The target is a DUF1795 domain-containing protein from Alteromonadales.

Target sequence: MKAIISLLLAIIPSTASSHDLAEYPKSICTESDLTLKIVDVSYCVPKNTLDKVDFLGLNSHTVTISNGEDELTIGLNPPNIAISNLHKKFNVSVHDFFLGLYRNTLKTEKLALIKQAFDINESNKMKVYKKGNLFAFTITGSNIDYDRVYLNKIGSDIIYQITGEYDDKQLLEILARITY

Starting binder sequence: MKIRLIKDKDEVEVWALLFRFGRRFFKDNSPENNEKFAKIFNRAEKAYDKGRLFVAEDDDGRIIRFIPLDD

Co-folded model of the target and the binder:
């Protein structure tokens, strides 16, 4: 009888915990890092790895970080710029738009066209990382001019976009350097 | 090729095309490229709101271009 109860508990948690979202990486920021602030987002970098930091725009809404040939741009983007206000065409939040895009649940015959517009195809992958109400929607791959992260919190239509050339390992490191 | 006024059923396709256009020509999220895209977006949205946004449709019925007419 005790073994039957233990088996049921093991089965129930295993099936209940399956979902398609990844855990957001733990922070790798240290007190010795330089912290760059983009409105409500912070990005930590080791001081000895920076060649150049450019604050683009009059109000510091965009930062470009350079290290050798590598370039990373972090910016607050209004939804009309970041996603062409496509979320409004479905009468959904930015969050629900990106999740619907990821899960193929947007109610449209034109889903393939939207995915193509976001460079989501057989050569590029969309992934989703979650920590509480913070979501990172990522699009990376071998057939894309630049890799993208869209940061958004549930309950807000504010979008931060992170663009650059980064592989999967570098993506996880970038996410681990973000505080939002 | 057929040029016609946008219909409600075309909205998703046209705004996806607008975004794809911006990603093709204003690739990064730099302030300069965002400003260029915002001008194109605002022109299209204004034309749509005023009933002056046209589309070019190919022989297969695909929307291949959006055509905002100014005031």
């Amino acid at each position: 009888m005790k073994a039957i109860i233990s088996l049921l508990l093991a089965i129930i948690p295993s099936t209940a915990s399956s979902h398609d979202l990844a855990e957001y990486p733990k922070s790798i920021c240290t007190e010795s890092d330089l912290t760059l602030k983009i409105v409500d987002v912070s990005y930590c970098v080791p001081k000895n790895t920076l060649d150049k930091v450019d604050f683009l725009g009059l109000n510091s809404h965009t930062v470009t970080i350079s290290n050798g040939e590598d370039e990373l741009t972090i910016g607050l983007n209004p939804p009309n710029i970041a996603i062409s206000n496509l979320h409004k065409k479905f009468n959904v939040s930015v969050h629900d738009f990106f999740l619907g895009l990821y899960r193929n649940t947007l109610k449209t015959e034109k889903l393939a066209l939207i995915k193509q517009a976001f460079d989501i195809n057989e050569s590029n992958k969309m992934k989703v990382y979650k920590k509480g109400n913070l979501f990172a929607f990522t699009i990376t791959g071998s057939n894309i001019d630049y890799d993208r992260v869209y940061l958004n919190k549930i309950g807000s239509d504010i979008i931060y976009q992170i663009t650059g050339e980064y592989d999967d390992k570098q993506l996880l490191e970038i996410l681990a350097r973000i505080t939002y | 090729m057929k040029i016609r006024l946008i219909k409600d059923k075309d909205e998703v396709e046209v705004w996806a095309l607008l975004f794809r256009f911006g990603r093709r020509f204003f690739k990064d999220n730099s302030p300069e490229n965002n400003e260029k895209f915002a001008k194109i977006f605002n022109r299209a949205e204004k034309a749509y709101d005023k009933g002056r946004l046209f589309v070019a449709e190919d022989d297969d019925g695909r929307i291949i271009r959006f055509i905002p007419l100014d005031d």

Every structure and binding outcome here comes from prediction, and nothing has been measured.

The first mutant carries W15R and L18N in the binder's first helix. W15 lies against target S84, L86 and K89 and hydrogen-bonds to S84 through its backbone, while L18 only grazes S84. With these substitutions, binding would probably be severely compromised. The mutant has no reliable bound pose. Trading an aromatic ring for a positive charge beside target K89 is a plausible cause, though L18N may contribute. The starting design remains the reference, the best design so far.

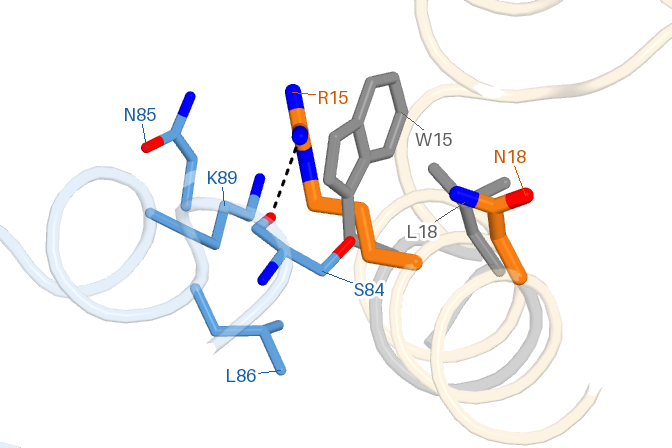
W15R and L18N near target S84, L86 and K89, with old side chains gray, new ones orange and target residues blue. Dashes in these pictures mark polar contacts in a single prediction; only those that persist from model to model count as bonds in the text.

Next come K27N, F37E and E45W. Binder K27, in the loop between the helices, forms a salt bridge with target D145 and a backbone hydrogen bond to Y146. In the second helix, F37 rests on target I81 and E45 brushes N85. Against the reference, this mutant is predicted to bind far more weakly. No dependable complex emerges. Asparagine cannot keep the salt bridge, and glutamate is a poor partner for nonpolar I81, so either could be responsible.

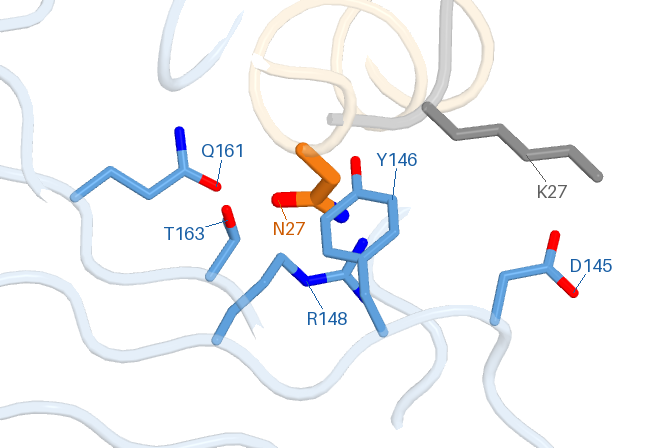
K27N, overlaid on the earlier design's pose, near target D145 and Y146.

L18Q is paired with P31H, which replaces the proline that sits against target L56 and T62 at the start of the binder's second helix. The pair leaves a much weaker binder in the prediction. Again the pose is unresolved. Proline may both fit this spot and help start the helix, but a polar residue at 18 could also disturb the binder's fold.

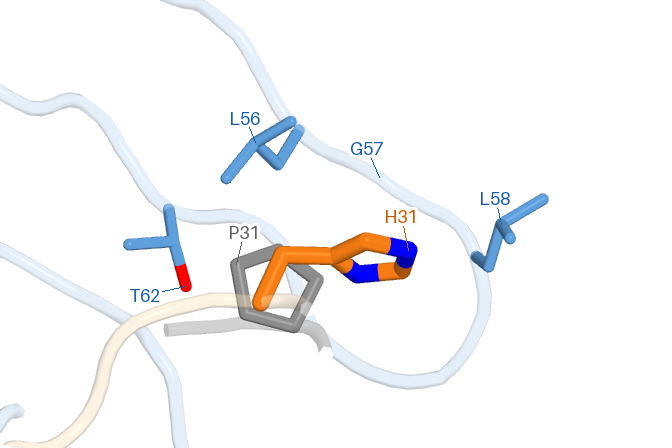
P31H beside target L56, G57, L58 and T62.

The following mutant combines L18A, K27R and F41L. Besides L18 near target S84 and K27 at D145 and Y146, this changes the phenylalanine covering target N80, S84 and N85. As modelled, it looks like a far worse binder than the reference. A18 still grazes S84, R27 stays against D145 and Y146 without the salt bridge or backbone bond, and L41 hardly reaches N80 and S84. Binder W15 also leaves S84. Smaller side chains may leave this patch poorly covered, a loss that a new salt bridge from binder E11 to target K89 apparently cannot offset.

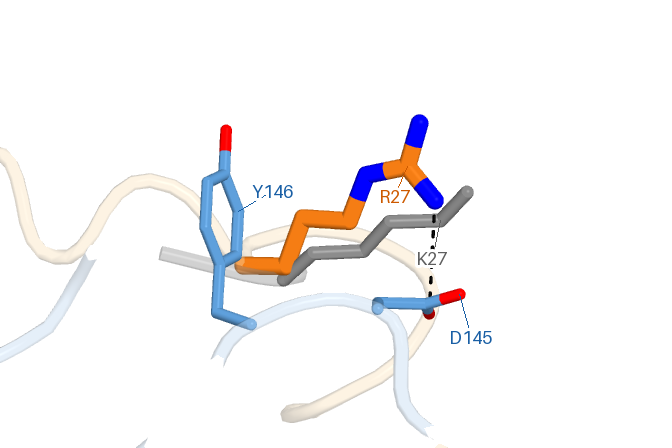
K27R beside target D145 and Y146.

A16G and P31R alter the binder alanine touching target I114 and the proline on L56 and T62. Predicted binding strength seems far lower than the reference's. There is no trustworthy pose to inspect. Glycine removes a methyl contact and tends to loosen a helix, while arginine is much bulkier than proline and is charged, so both are suspects.

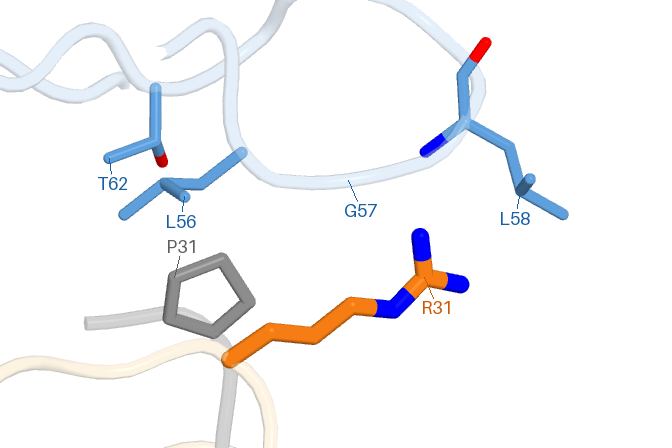
P31R, overlaid on the earlier design's pose, near target L56 and T62.

Another mutant brings together V12I, F19V and N29Q. Binder V12 touches target F90 and I114, F19 spans A82, I83, S84, A117 and F118, and loop residue N29 hydrogen-bonds to T163 and the backbone of Q161. We'd expect binding to be stronger than the reference's. I12 additionally reaches target K89 and K110, and V19 keeps I83, A117 and F118. Q29 retains the old bonds, meets T73, and adds a bond to N77 and one through its backbone to T62. Binder F26 also settles on target I81. Longer reach at 12 and 29 and less bulk at 19 may together seat the binder better, though their shares are unknown. This mutant becomes the reference.

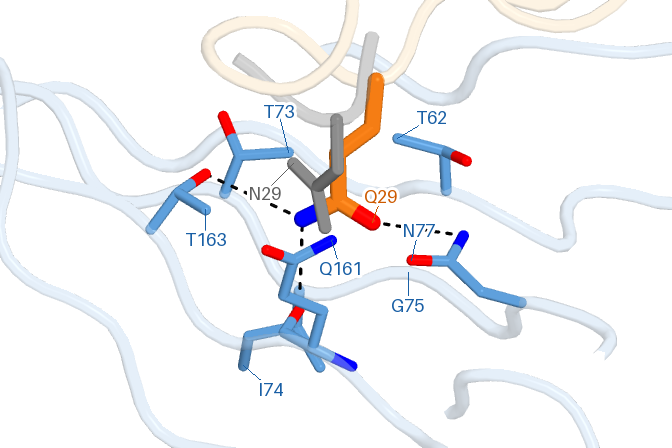
N29Q among target T62, T73, N77, Q161 and T163.

On that background come K27R and N34I. Binder K27 now touches target Y146, bonds to T163 through its backbone and pairs with E165, while N34 rests on I81. With both substitutions, binding would probably be improved. R27 gives up the salt bridge but bonds to the backbone of target E71 and lies along Y146 and G164. I34 offers I81 a nonpolar partner, and binder V19 gains contact with L86 and a backbone bond to S84. K27R also appeared in a much weaker mutant, so any benefit from it likely depends on its surroundings. Both substitutions are carried into the new reference.

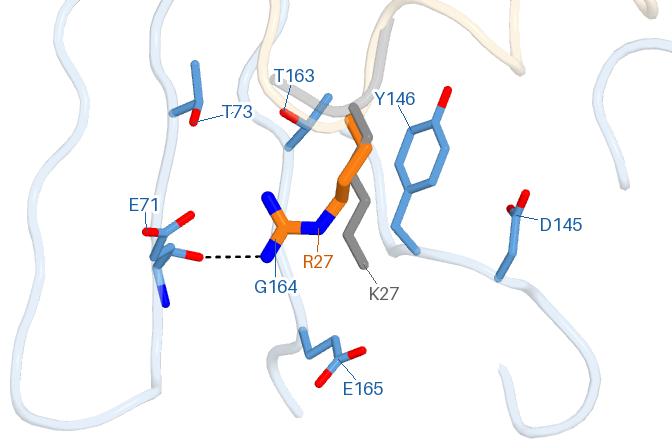
K27R near target E71, Y146, T163, G164 and E165.

V14A, R20L and I64V follow. Binder R20 touches target A117, whereas V14 in the first helix and I64 in a binder strand have no lasting target contact. Set against the reference, the mutant is predicted to bind much more weakly. It finds no convincing pose. The contacts do not explain this, although trimming two nonpolar side chains might undermine the binder's own packing.

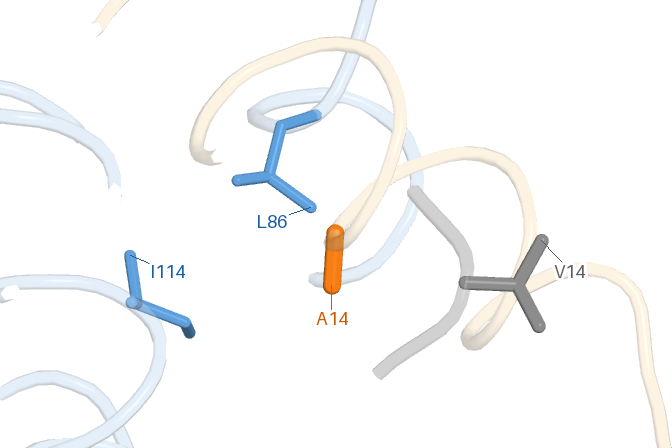
V14A, overlaid on the earlier design's pose, with target L86 and I114.

R20L is next combined with R24K and K39Q, again replacing the arginine on target A117, along with two helical binder residues that stay clear of the target. These leave an about equally good binder by prediction. L20 keeps the A117 contact, and K24 and Q39 remain off the interface. A117 apparently needs no charge from this partner, which shifts suspicion for the previous result toward V14A or I64V. The reference is unchanged.

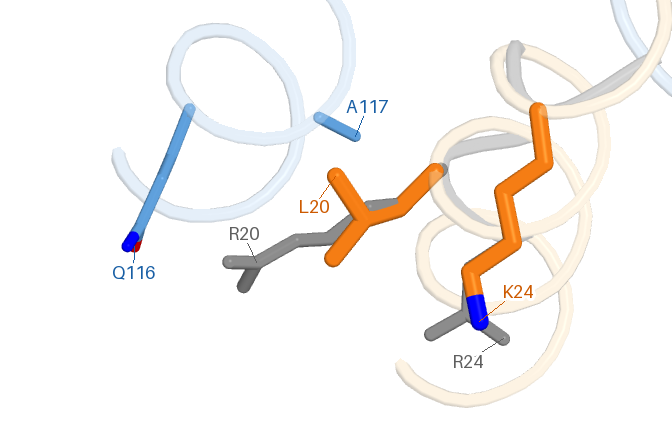
R20L and R24K with target Q116 and A117.

R24K and D58N change a helix position and a loop position of the binder, neither in steady contact with the target. The modelled mutant looks like neither a better nor a worse binder than the reference. Neither new residue engages the target, which probably explains the tolerance. Binder R62 comes near the like charge of target K110 at no evident cost.

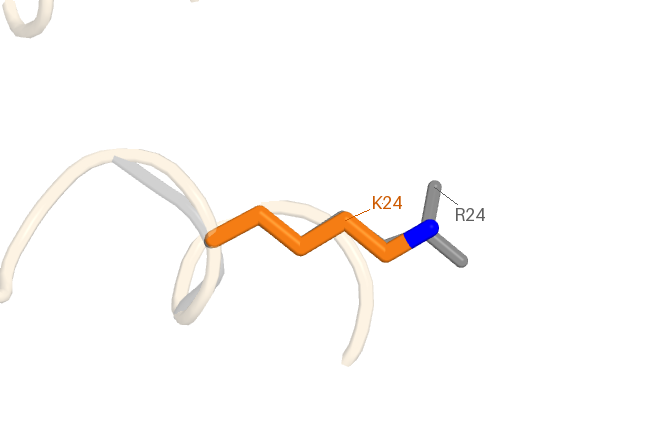
R24K, with no target residue close enough to be drawn.

I12Y, S30F and F41Y each introduce an aromatic side chain. Binder I12 nestles among target K89, F90, K110 and I114, S30 skims L56, and F41 covers N80, S84 and N85. Computed binding strength seems far below the reference's. Y12 adds target T108 and a bond to the K89 backbone, F30 leans on L56, and Y41 bonds to N85. However, binder W15 loses S84 and V19 loses L86. The added bulk may gain local contacts by displacing the first helix.

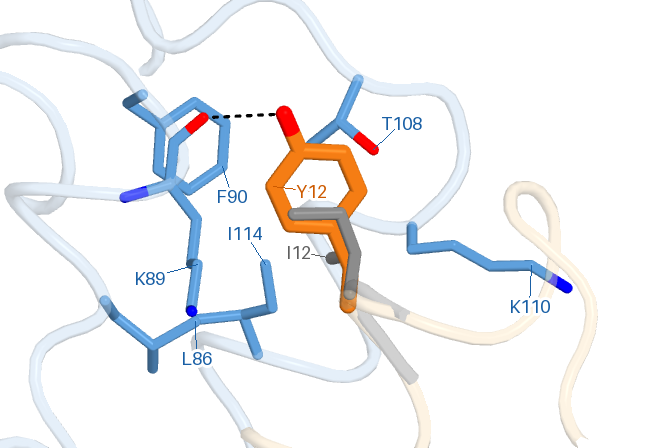
I12Y among target K89, F90, T108, K110 and I114.

E11M and F37I replace the binder glutamate paired with target K89 and the phenylalanine on I81. We'd expect binding to be far weaker than the reference's. I37 still meets I81, but M11 barely reaches K89. Binder I12 also loses K89, V19 loses L86, and F26 loses its backbone bond to T163. The missing salt bridge is a likely contributor, though the smaller residue at 37 may matter too.

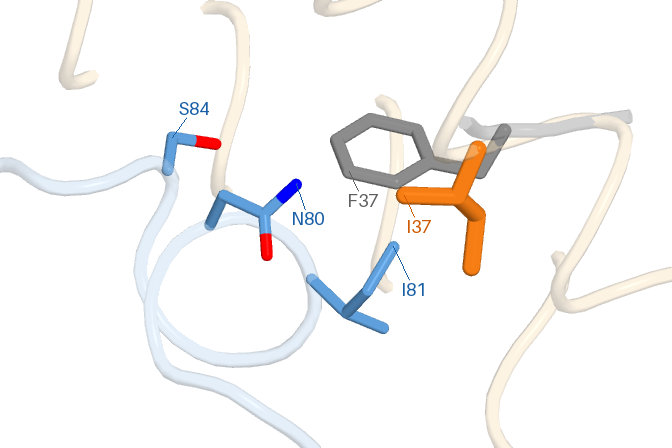
F37I beside target N80, I81 and S84.

Then come E13Y and A38E. Binder E13 pairs with target K110 and touches L113, while A38 sits at the edge of I81. If both were made, binding would probably be badly compromised. The prediction settles on no credible pose. Tyrosine removes a charge pair and glutamate puts a charge near nonpolar I81, and either could account for the loss.

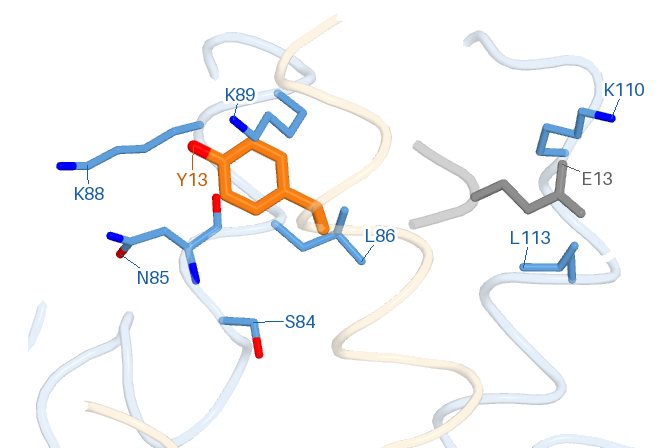
E13Y, overlaid on the earlier design's pose, with target residues including K110 and L113.

R20L is tested with K36E, changing the contact with target A117 and reversing a charge on the binder's second helix that has no steady target partner. The mutant and the reference are predicted to bind about the same. L20 holds A117 and E36 stays uninvolved. Binder V19 loses L86 and its bond to S84 while R27 gains a bond to the D145 backbone, so those V19 contacts seem dispensable here.

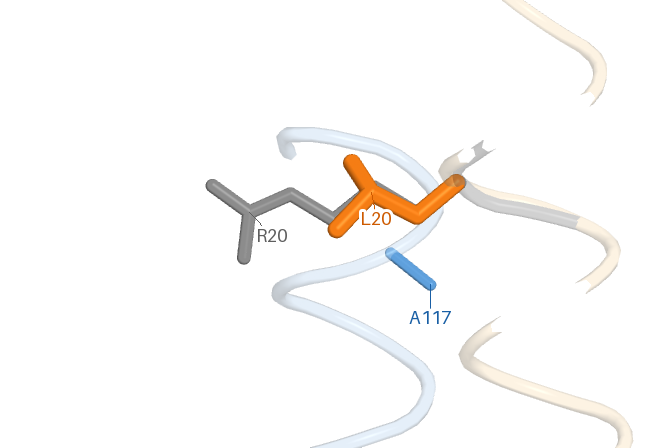
R20L beside target A117.

R20L and R24K are also tried as a pair, with binder R20 on target A117 and R24 off the interface. They leave a binder predicted to be about as good as the reference. The contacts are preserved, consistent with leucine standing in for the nonpolar stem of arginine.

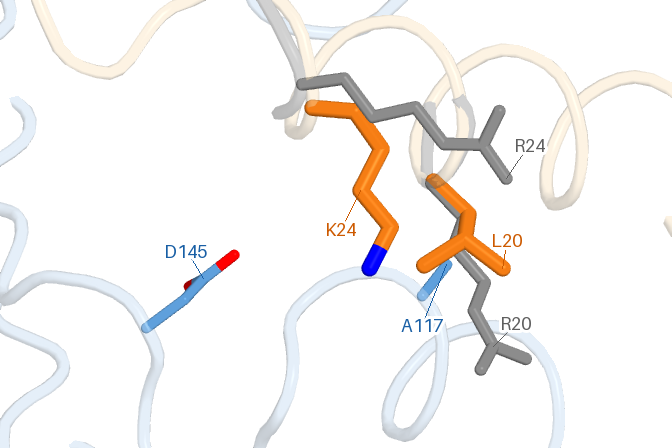
R20L and R24K with target A117 and D145.

I12V, E13R and D28L change the binder isoleucine among target K89, F90, K110 and I114, the glutamate paired with K110, and a loop aspartate skirting T62, T64 and T73. In the model this looks like a much worse binder than the reference. V12 no longer reaches K89, R13 lies against K110 and L113 with no salt bridge, and L28 makes only glancing contacts. Binder W15 loses S84 and V19 loses L86. Placing a positive charge against K110 is a plausible cause, although it is not isolated.

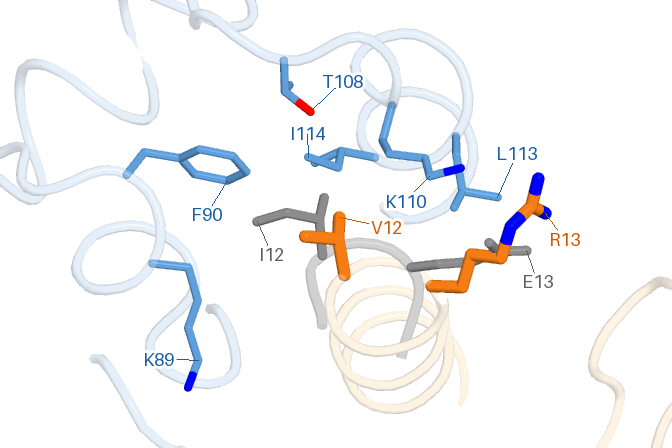
I12V and E13R near target K89, F90, K110, L113 and I114.

D28R and Q29R both fall in the binder's loop, where D28 skirts target T62, T64 and T73, and Q29 bonds to T62, N77, Q161 and T163. Predicted binding strength seems far lower than the reference's. R28 gains a salt bridge with target E71. R29 bonds to S60, T62, N77 and the L76 backbone but abandons Q161 and T163. Binder W15 and V19 again lose S84 and L86, respectively, suggesting that the longer side chains shift the binder despite their new bonds.

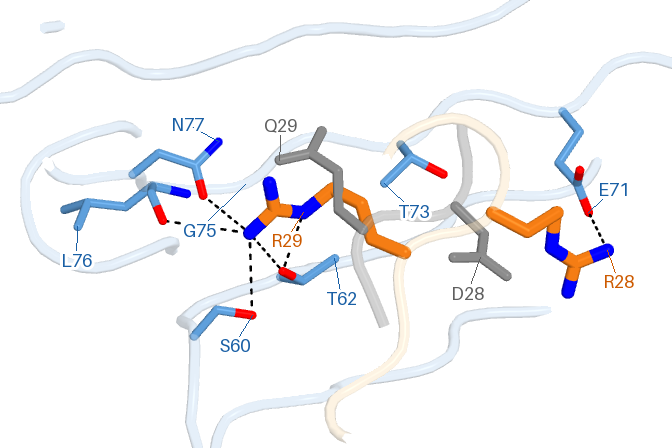
D28R and Q29R near target S60, T62, E71, L76 and N77.

R20L and L69I alter the binder residue on target A117 and a loop residue near the binder's C-terminus with no steady target contact. We'd expect binding to be on par with the reference's. L20 again touches A117 and I69 stays off the target, so the interface probably changes little.

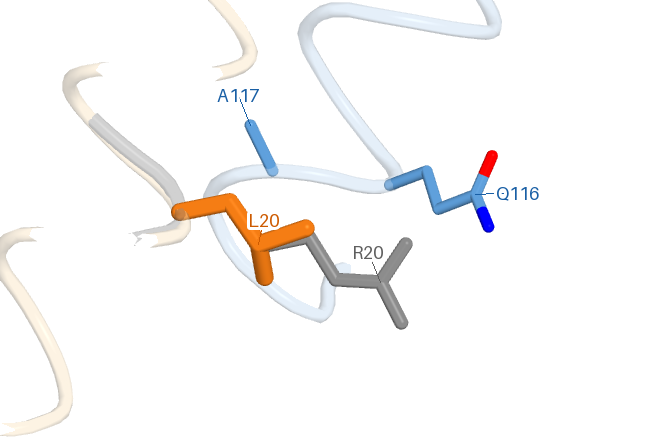
R20L beside target Q116 and A117.

The best design overall carries V12I, F19V, K27R, N29Q and N34I. It is predicted to bind far better than the starting design, with a confidently modelled interface.

Final binder sequence: MKIRLIKDKDEIEVWALLVRFGRRFFRDQSPENIEKFAKIFNRAEKAYDKGRLFVAEDDDGRIIRFIPLDD

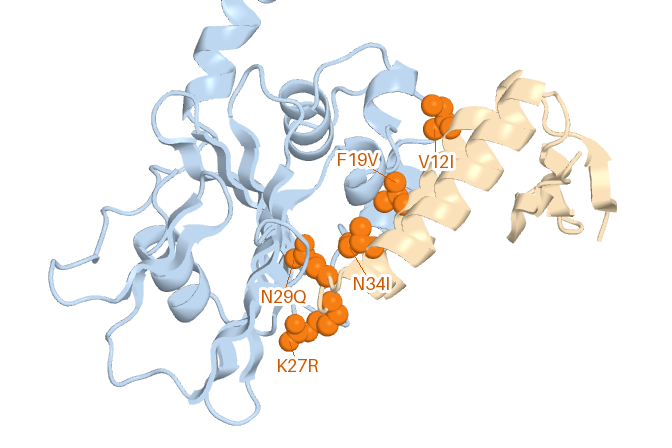
The final complex, with the target pale blue, the binder pale orange and side chains that differ from the start as orange spheres.

The predictions favor a binder that engages this target through both helices and the loop between them, though all substitutions were tested in combination. On the first helix, they favor acidic residues at 11 and 13 facing target K89 and K110, and compact nonpolar ones at 12, 16 and 19 against F90, I114, I83, A117 and F118. W15 should stay against target S84, a contact lost in several much weaker mutants. In the loop, they favor an amide at 29 reaching target N77, Q161 and T163, and arginine at 27 along Y146 in this background. They also favor keeping binder P31 on target L56, nonpolar F26, I34 and F37 around I81, and F41 over N80, S84 and N85.

Position 20 accepts arginine or leucine, and the substitutions tried at 24, 36, 39, 58 and 69 appear neutral. The predictions argue against positive charges facing the target's lysines, acidic residues near its I81, and extra bulk at binder positions 12 and 28 to 31, even when it adds contacts. They also suggest caution in trimming binder V14, L18 or I64, or making L18 polar, since these residues may support the fold while touching the target little or not at all.